Engineer: The target is a bacterial PD-(D/E)XK nuclease family protein: MDAVFADGDDWIVVDWKTGRVPGPGEMPAVSLQLAVYRYAWARVLSARLGRPVELHRVRAAFHYVRAGRTVEPADLPDAEEL

The starting nanobody, numbered sequentially, is: QVQLQESGGGLVQAGGSLRLSCAASGTISGIIFMGWYRQAPGKERELVAGIYSNGNTHYADSVKSRFTISRDNAKNTVYLQMNSLKPEDTAVYYCAANRILRGPTTYWGQGTQVTVSS

In silico complex, binder last:
């Protein structure tokens, strides 16, 4: 489950997770999913606003509800890397 | 900075009800989630219920149908209505808020004791 929020001139996508927090070895794979959500939301926002929303204006994070933790992975791939 | 103030805990007989409140103050813009966690003596803290800024809710299986989380946006307050209480619900209940703006931060309240006697 994901949602997007305005953050000043930027946006942030949050993906709600009900499972455990992934370990370091698992994080790259789960972060790819978040990168796809970030890209998809940039396209949705561009359509809603009637102008391009650049990908670097869209941050993304996981929220792990059982642990009460939010994780913002570094260095998510851009559109060319997807 | 976010401050969370819990209230509504106490002693109640099994089968009874309590309503917990958690009022948020300070820099509350950017809170994306508020929820309740509980910790009984000798146990790990566990999720009870939470509500997201889009209105979606999540409940632990052990409290479904008995507990209801709700939010009053005008008061920046979340409520936990606890019905059909059992001795197993005895714990310190903590409010938590996740704020995403200016980096992700979790804020915790001080806790409120709920004791359910048989």
């Amino acid at each position: 489950m994901d949602a997007v929020f305005a953050d000043g001139d930027d946006w942030i996508v949050v993906d709600w997770k009900t499972g455990r927090v992934p370990g370091p070895g698992e994080m790259p794979a789960v972060s790819l999913q978040l990168a796809v959500y970030r890209y998809a939301w940039a396209r949705v926002l561009s359509a809603r606003l009637g102008r391009p929303v650049e990908l670097h204006r869209v941050r993304a994070a996981f929220h792990y509800v059982r642990a009460g933790r939010t994780v913002e992975p570094a260095d998510l791939p851009d559109a060319e890397e997807l | 900075q976010v401050q969370l103030q819990e209230s509504g805990g106490g002693l109640v007989q099994a089968g009874g009800s309590l309503r917990l409140s958690c009022a948020a103050s300070g820099t509350i813009s950017g809170i994306i989630f508020m929820g309740w966690y509980r910790q009984a003596p000798g146990k790990e803290r566990e999720l009870v219920a939470g509500i997201y800024s889009n209105g979606n809710t999540h409940y632990a299986d052990s409290v479904k149908s008995r507990f209801t989380i709700s939010r009053d946006n005008a008061k920046n307050t979340v409520y936990l209505q606890m019905n059909s209480l059992k001795p197993e619900d005895t714990a310190v209940y903590y409010c938590a808020a996740n704020r995403i703006l200016r980096g992700p931060t979790t804020y915790w309240g001080q806790g409120t004791q709920v004791t359910v006697s048989s």

Analyst: All the structures and effects here are computed predictions, not measurements.

Engineer: What does F33V/Y52V do to the nanobody?

Analyst: It is predicted to be harmless, so the starting design stays. In CDR1, Val33 keeps Phe33's contact with target His63 but trades target Val65 for Trp16. In CDR2, Val52 retains only Trp16, where Tyr52 also reaches His63. The gains and losses may cancel.

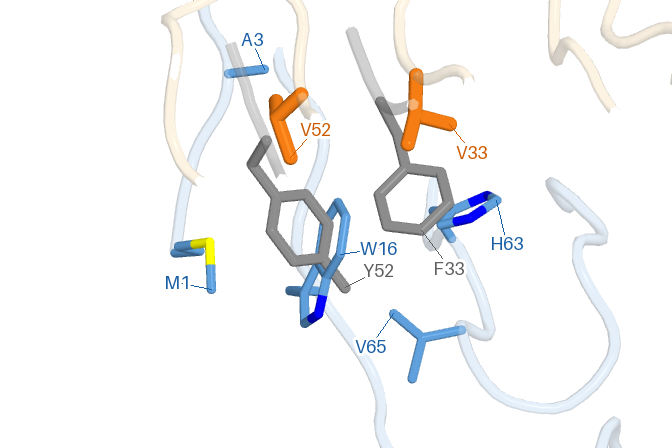
F33V/Y52V with target Trp16, His63 and Val65; old side chains are gray, new ones orange and target residues blue. Throughout, dashed lines are the polar contacts of just the one model drawn; a bond that most other predictions lack is treated as absent in the text.

Engineer: And S29D/N56D/I100V?

Analyst: This candidate ranks higher and becomes the current lead. Position 29 has no lasting target contact either way. Asn56 only grazes target Met1, while Asp56 rests against Met1 and Trp16. In CDR3, Val100 keeps the contact with target Ile12 and adds a backbone hydrogen bond to Arg59. No single mutation can take the credit.

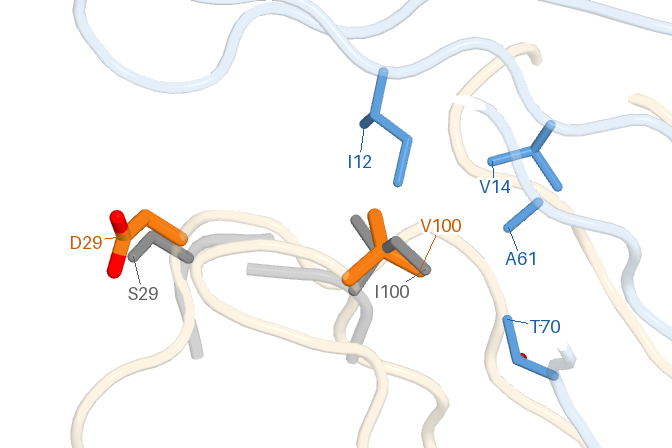
I100V and S29D with target Ile12, Val14, Ala61 and Thr70.

Engineer: What about adding I32L/P104I?

Analyst: Predicted affinity is higher, making this the current lead. Ile32 touches only target Phe5, whereas Leu32 spans Phe5, Val14, Trp16 and His63, a largely hydrophobic patch on the strands. Ile104 meets target Thr70 and Glu72, as proline does. Leucine's wider coverage is a plausible cause, though the mutations come together.

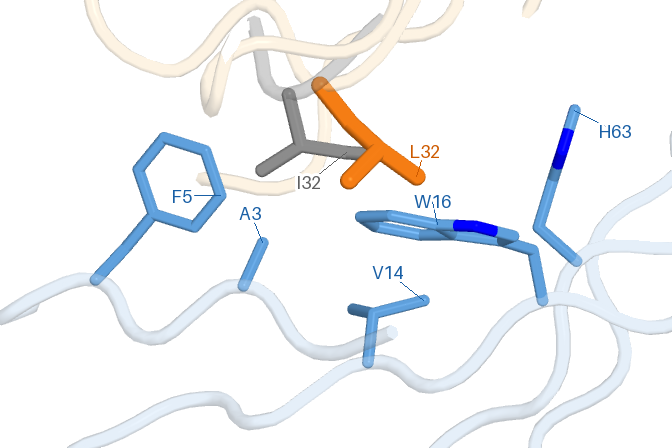
I32L with target Phe5, Val14, Trp16 and His63.

Engineer: How does T57A/V100L fare?

Analyst: It ranks far lower. Neither residue at binder position 57 holds a target contact. Val100 lies against target Phe5 and Ile12, but Leu100 moves to Val14 and Thr70, and binder Leu32 loses three partners. The longer side chain may disturb their shared patch, although T57A could also matter.

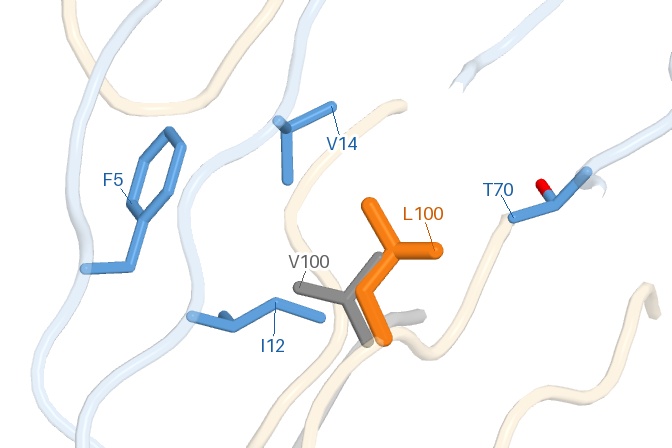
V100L with target Phe5, Ile12, Val14 and Thr70.

Engineer: What happens with Y52D?

Analyst: It is predicted to bind far more weakly. In the current lead, Tyr52 covers target Trp16, His63 and Val65 and hydrogen-bonds to His63. Aspartate leaves no reliable binding arrangement to inspect, but a short, charged group probably suits that largely nonpolar surface poorly.

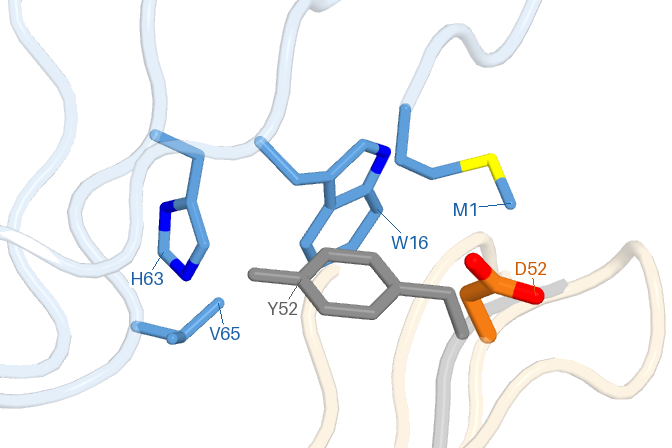
Y52D with target Trp16, His63 and Val65.

Engineer: And I104K, in CDR3?

Analyst: That is predicted to be harmful. Ile104 sits against target Thr70 and Glu72, while Lys104 settles on nothing, forming no lasting salt bridge with the glutamate. Binder Arg102 also loses its backbone hydrogen bond to target Asp7. Nonpolar packing seems more useful here than charge.

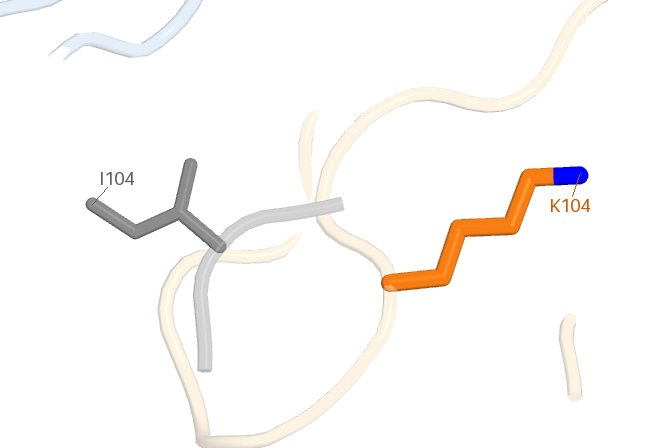
I104K, with the old binder overlaid on the new pose and no target residue near enough to draw.

Engineer: Where does F33L/L101F land?

Analyst: Far lower than the current lead. Phe33 normally contacts target His63 and Val65, and Leu101 contacts target Phe5 and Asp7. The mutant cannot be placed with confidence, so contacts don't show whether removing one ring or adding the other is responsible.

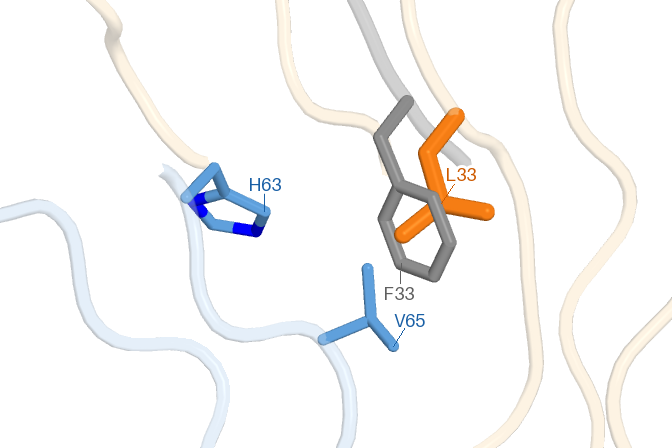
F33L with target His63 and Val65.

Engineer: What does N98Y do?

Analyst: Predicted affinity is much lower. Asn98, in CDR3, lies against target His63 and hydrogen-bonds to it and to the backbone of target Gly68. Tyrosine yields no trustworthy pose, perhaps because its ring is too large for the space.

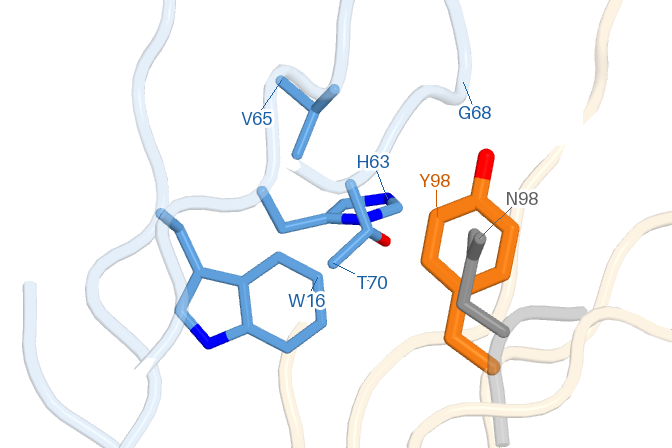
N98Y with target His63, Gly68 and Thr70.

Engineer: How about D56N/V100I?

Analyst: It ranks much lower. Asn56 only brushes target Trp16, which Asp56 packs against, and Ile100 keeps target Phe5 but exchanges Ile12 for Val14. Both restore starting residues, so at least one of Asp56 and Val100 matters to the current lead.

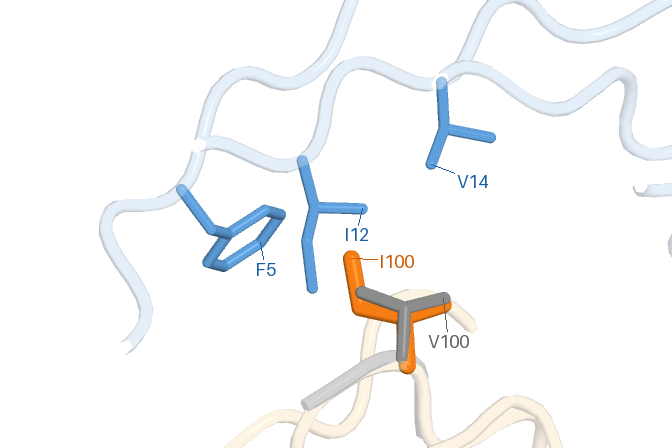
V100I with target Phe5, Ile12 and Val14.

Engineer: And G30L, in CDR1?

Analyst: The prediction is much weaker binding. Leu30 packs against target Phe5, which glycine scarcely reaches, but binder Leu101 loses target Asp7 and binder Ile104 loses target Glu72. The loop may need glycine's flexibility or small size more than an extra contact.

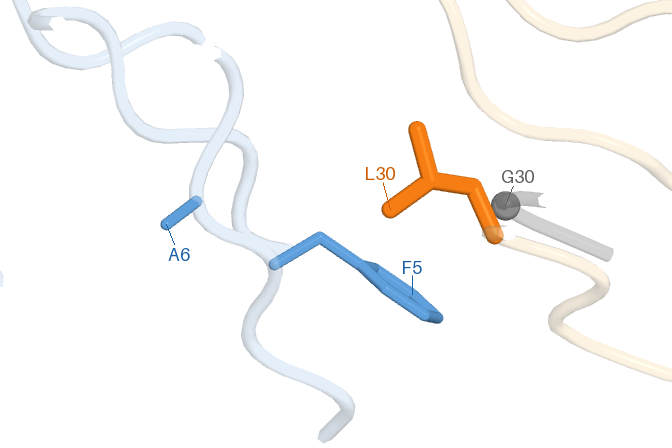
G30L with target Phe5 and Ala6.

Engineer: What comes of G30T/F33L/I104L?

Analyst: This candidate ranks far lower, and its pose shifts. Thr30 loses glycine's faint contact with target Phe5, and Leu33 only skims the His63 and Val65 that phenylalanine covers. Leu104 keeps target Thr70 but swaps Glu72 for Val14 and His63, both of which binder Leu32 loses. The blame can't be divided.

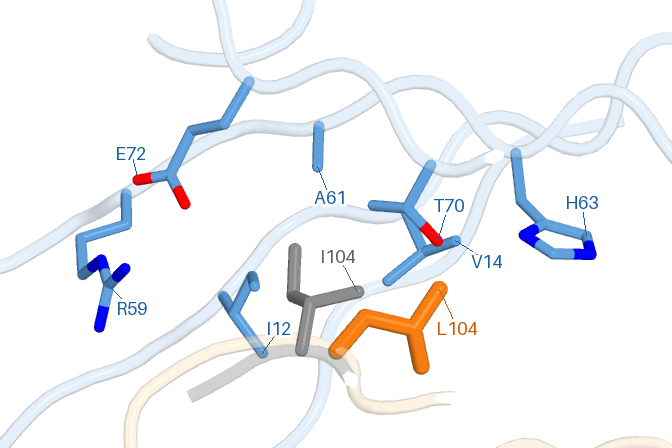
I104L with target Val14, His63, Thr70 and Glu72.

Engineer: What about L32W?

Analyst: It is predicted to be very harmful. Trp32 keeps all of leucine's partners and adds target Ala3. However, binder Tyr52 loses its packing with target His63, binder Asp56 loses target Trp16, and framework Tyr37 loses its hydrogen bond to the target's Gly68 backbone. The bulky ring may push its neighbors out of place.

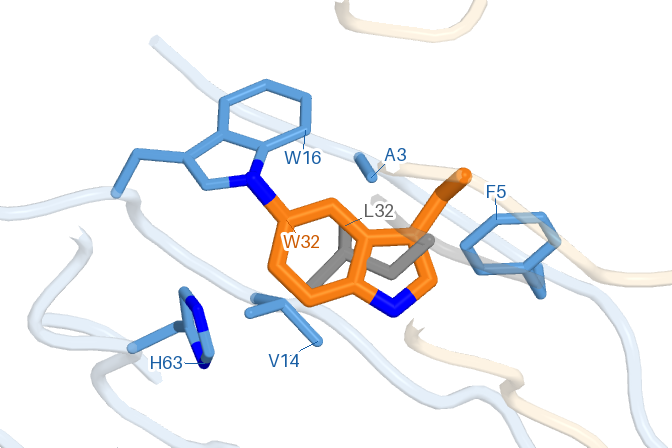
L32W with target Ala3, Phe5, Val14, Trp16 and His63.

Engineer: And F33V by itself?

Analyst: It ranks lower. Unlike Phe33, Val33 hardly reaches target His63 and misses Val65. Hydrogen bonds from binder Tyr37, Asn98 and Arg102 also disappear. The ring appears to support this arrangement, though valine is tolerated alongside Y52V in the starting design, so context matters.

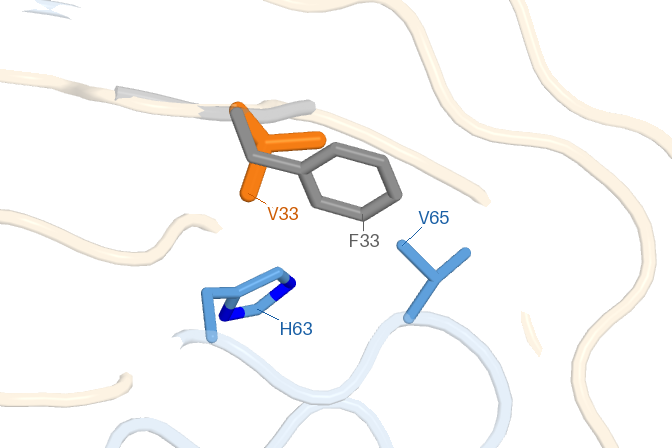
F33V with target His63 and Val65.

Engineer: How does I31F/N98H compare?

Analyst: Predicted affinity is far lower. Phe31 loses isoleucine's light touch on target Phe5. His98 keeps asparagine's interactions, adds a hydrogen bond to target Thr70 and packs against Gly68 and Arg69. Yet binder Asn54 and Asp56 both leave target Trp16. Either ring could be responsible, and the added contacts evidently don't compensate.

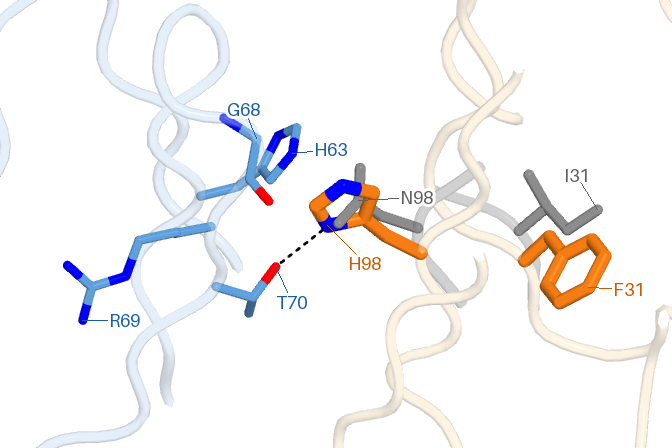
I31F/N98H with target His63, Gly68, Arg69 and Thr70.

Engineer: What about Y52H/D56W/G103W?

Analyst: It is predicted to bind much more weakly. His52 keeps only target Trp16, giving up tyrosine's hold on His63 and Val65. Trp56 leaves target Trp16 for Met1 and Thr18, while Trp103, like glycine, merely grazes target Arg59. Binder Asn54 loses target Trp16 too, so poorer coverage there may contribute.

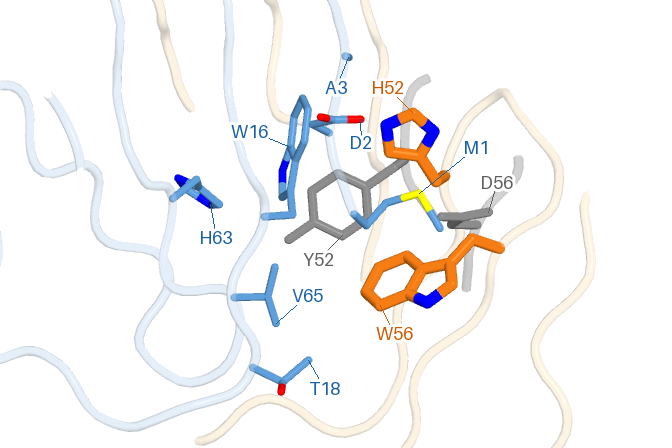
Y52H and D56W with target Met1, Trp16, Thr18, His63 and Val65.

Engineer: And N98V?

Analyst: It ranks far higher and becomes the current lead. Val98 still lies against target His63, without asparagine's hydrogen bonds to His63 and Gly68. A few contacts elsewhere vanish too, so contacts alone don't explain the gain. A compact nonpolar group may fit while avoiding the cost of stripping water from an amide, consistent with the larger tyrosine and histidine candidates faring poorly.

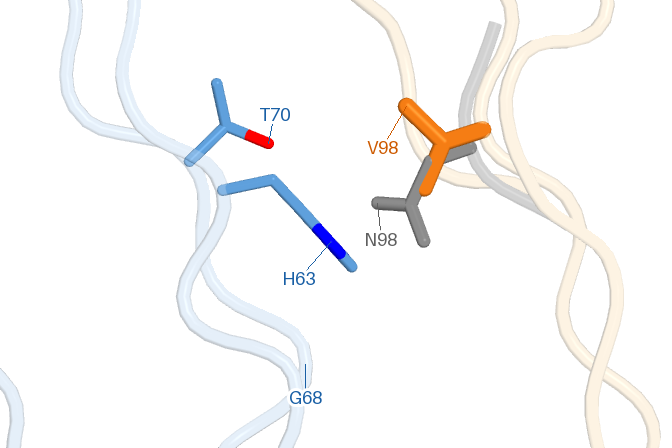
N98V with target His63, Gly68 and Thr70.

Engineer: What does I31N/N54P/D56G do?

Analyst: It is predicted to be strongly harmful. Position 31 stays barely in reach of target Phe5. Pro54 gives up target Trp16 for a glancing contact with Asp2, and Gly56 loses both target Met1 and Trp16. Binder Phe33 also leaves target His63 and Val65. Loosening CDR2's grip is a likely cause, though no mutation is isolated.

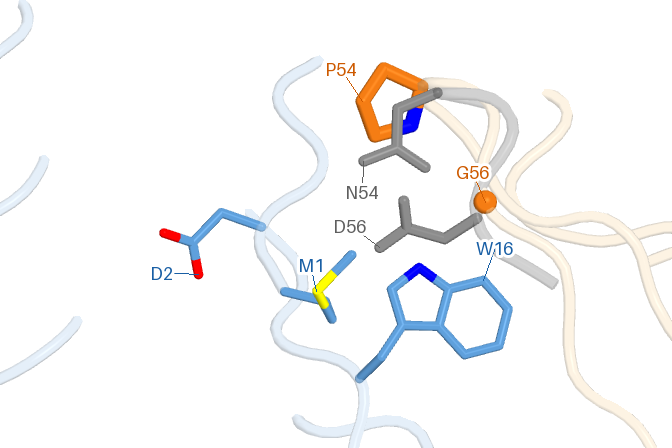
N54P and D56G with target Met1, Asp2 and Trp16.

Engineer: Which design is best overall?

Analyst: The one carrying S29D/I32L/N56D/N98V/I100V/P104I, which ranks far higher than the start and has a confidently predicted interface: QVQLQESGGGLVQAGGSLRLSCAASGTIDGILFMGWYRQAPGKERELVAGIYSNGDTHYADSVKSRFTISRDNAKNTVYLQMNSLKPEDTAVYYCAAVRVLRGITTYWGQGTQVTVSS

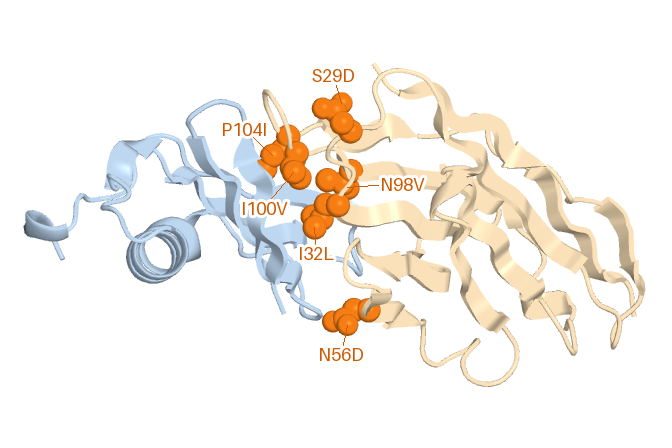
The final complex, with the target pale blue, the binder pale orange and side chains that differ from the start as orange spheres.

Engineer: So what does this target want from a binder?

Analyst: The predictions favor closely fitted nonpolar side chains across its strands. Binder Leu32 covers target Phe5, Val14 and Trp16, and Val100 covers Phe5 and Ile12. Compact Val98 suits target His63, and Ile104 suits target Thr70. Aromatic Phe33 and Tyr52 are favored against target His63 and Val65, while polar Asn54 and Asp56 border target Trp16.

The framework's Tyr37, Leu47 and CDR2's His58 hold the target's Val65 loop, and binder Leu101 and the Arg102 backbone meet target Asp7, though their individual importance isn't established.

The predictions argue against aspartate at binder position 52, lysine at 104, replacing Gly30, and large rings at 32 or 98. Less certainly, they disfavor anything bigger than valine at 100. Added contacts count for little when neighboring residues lose their hold.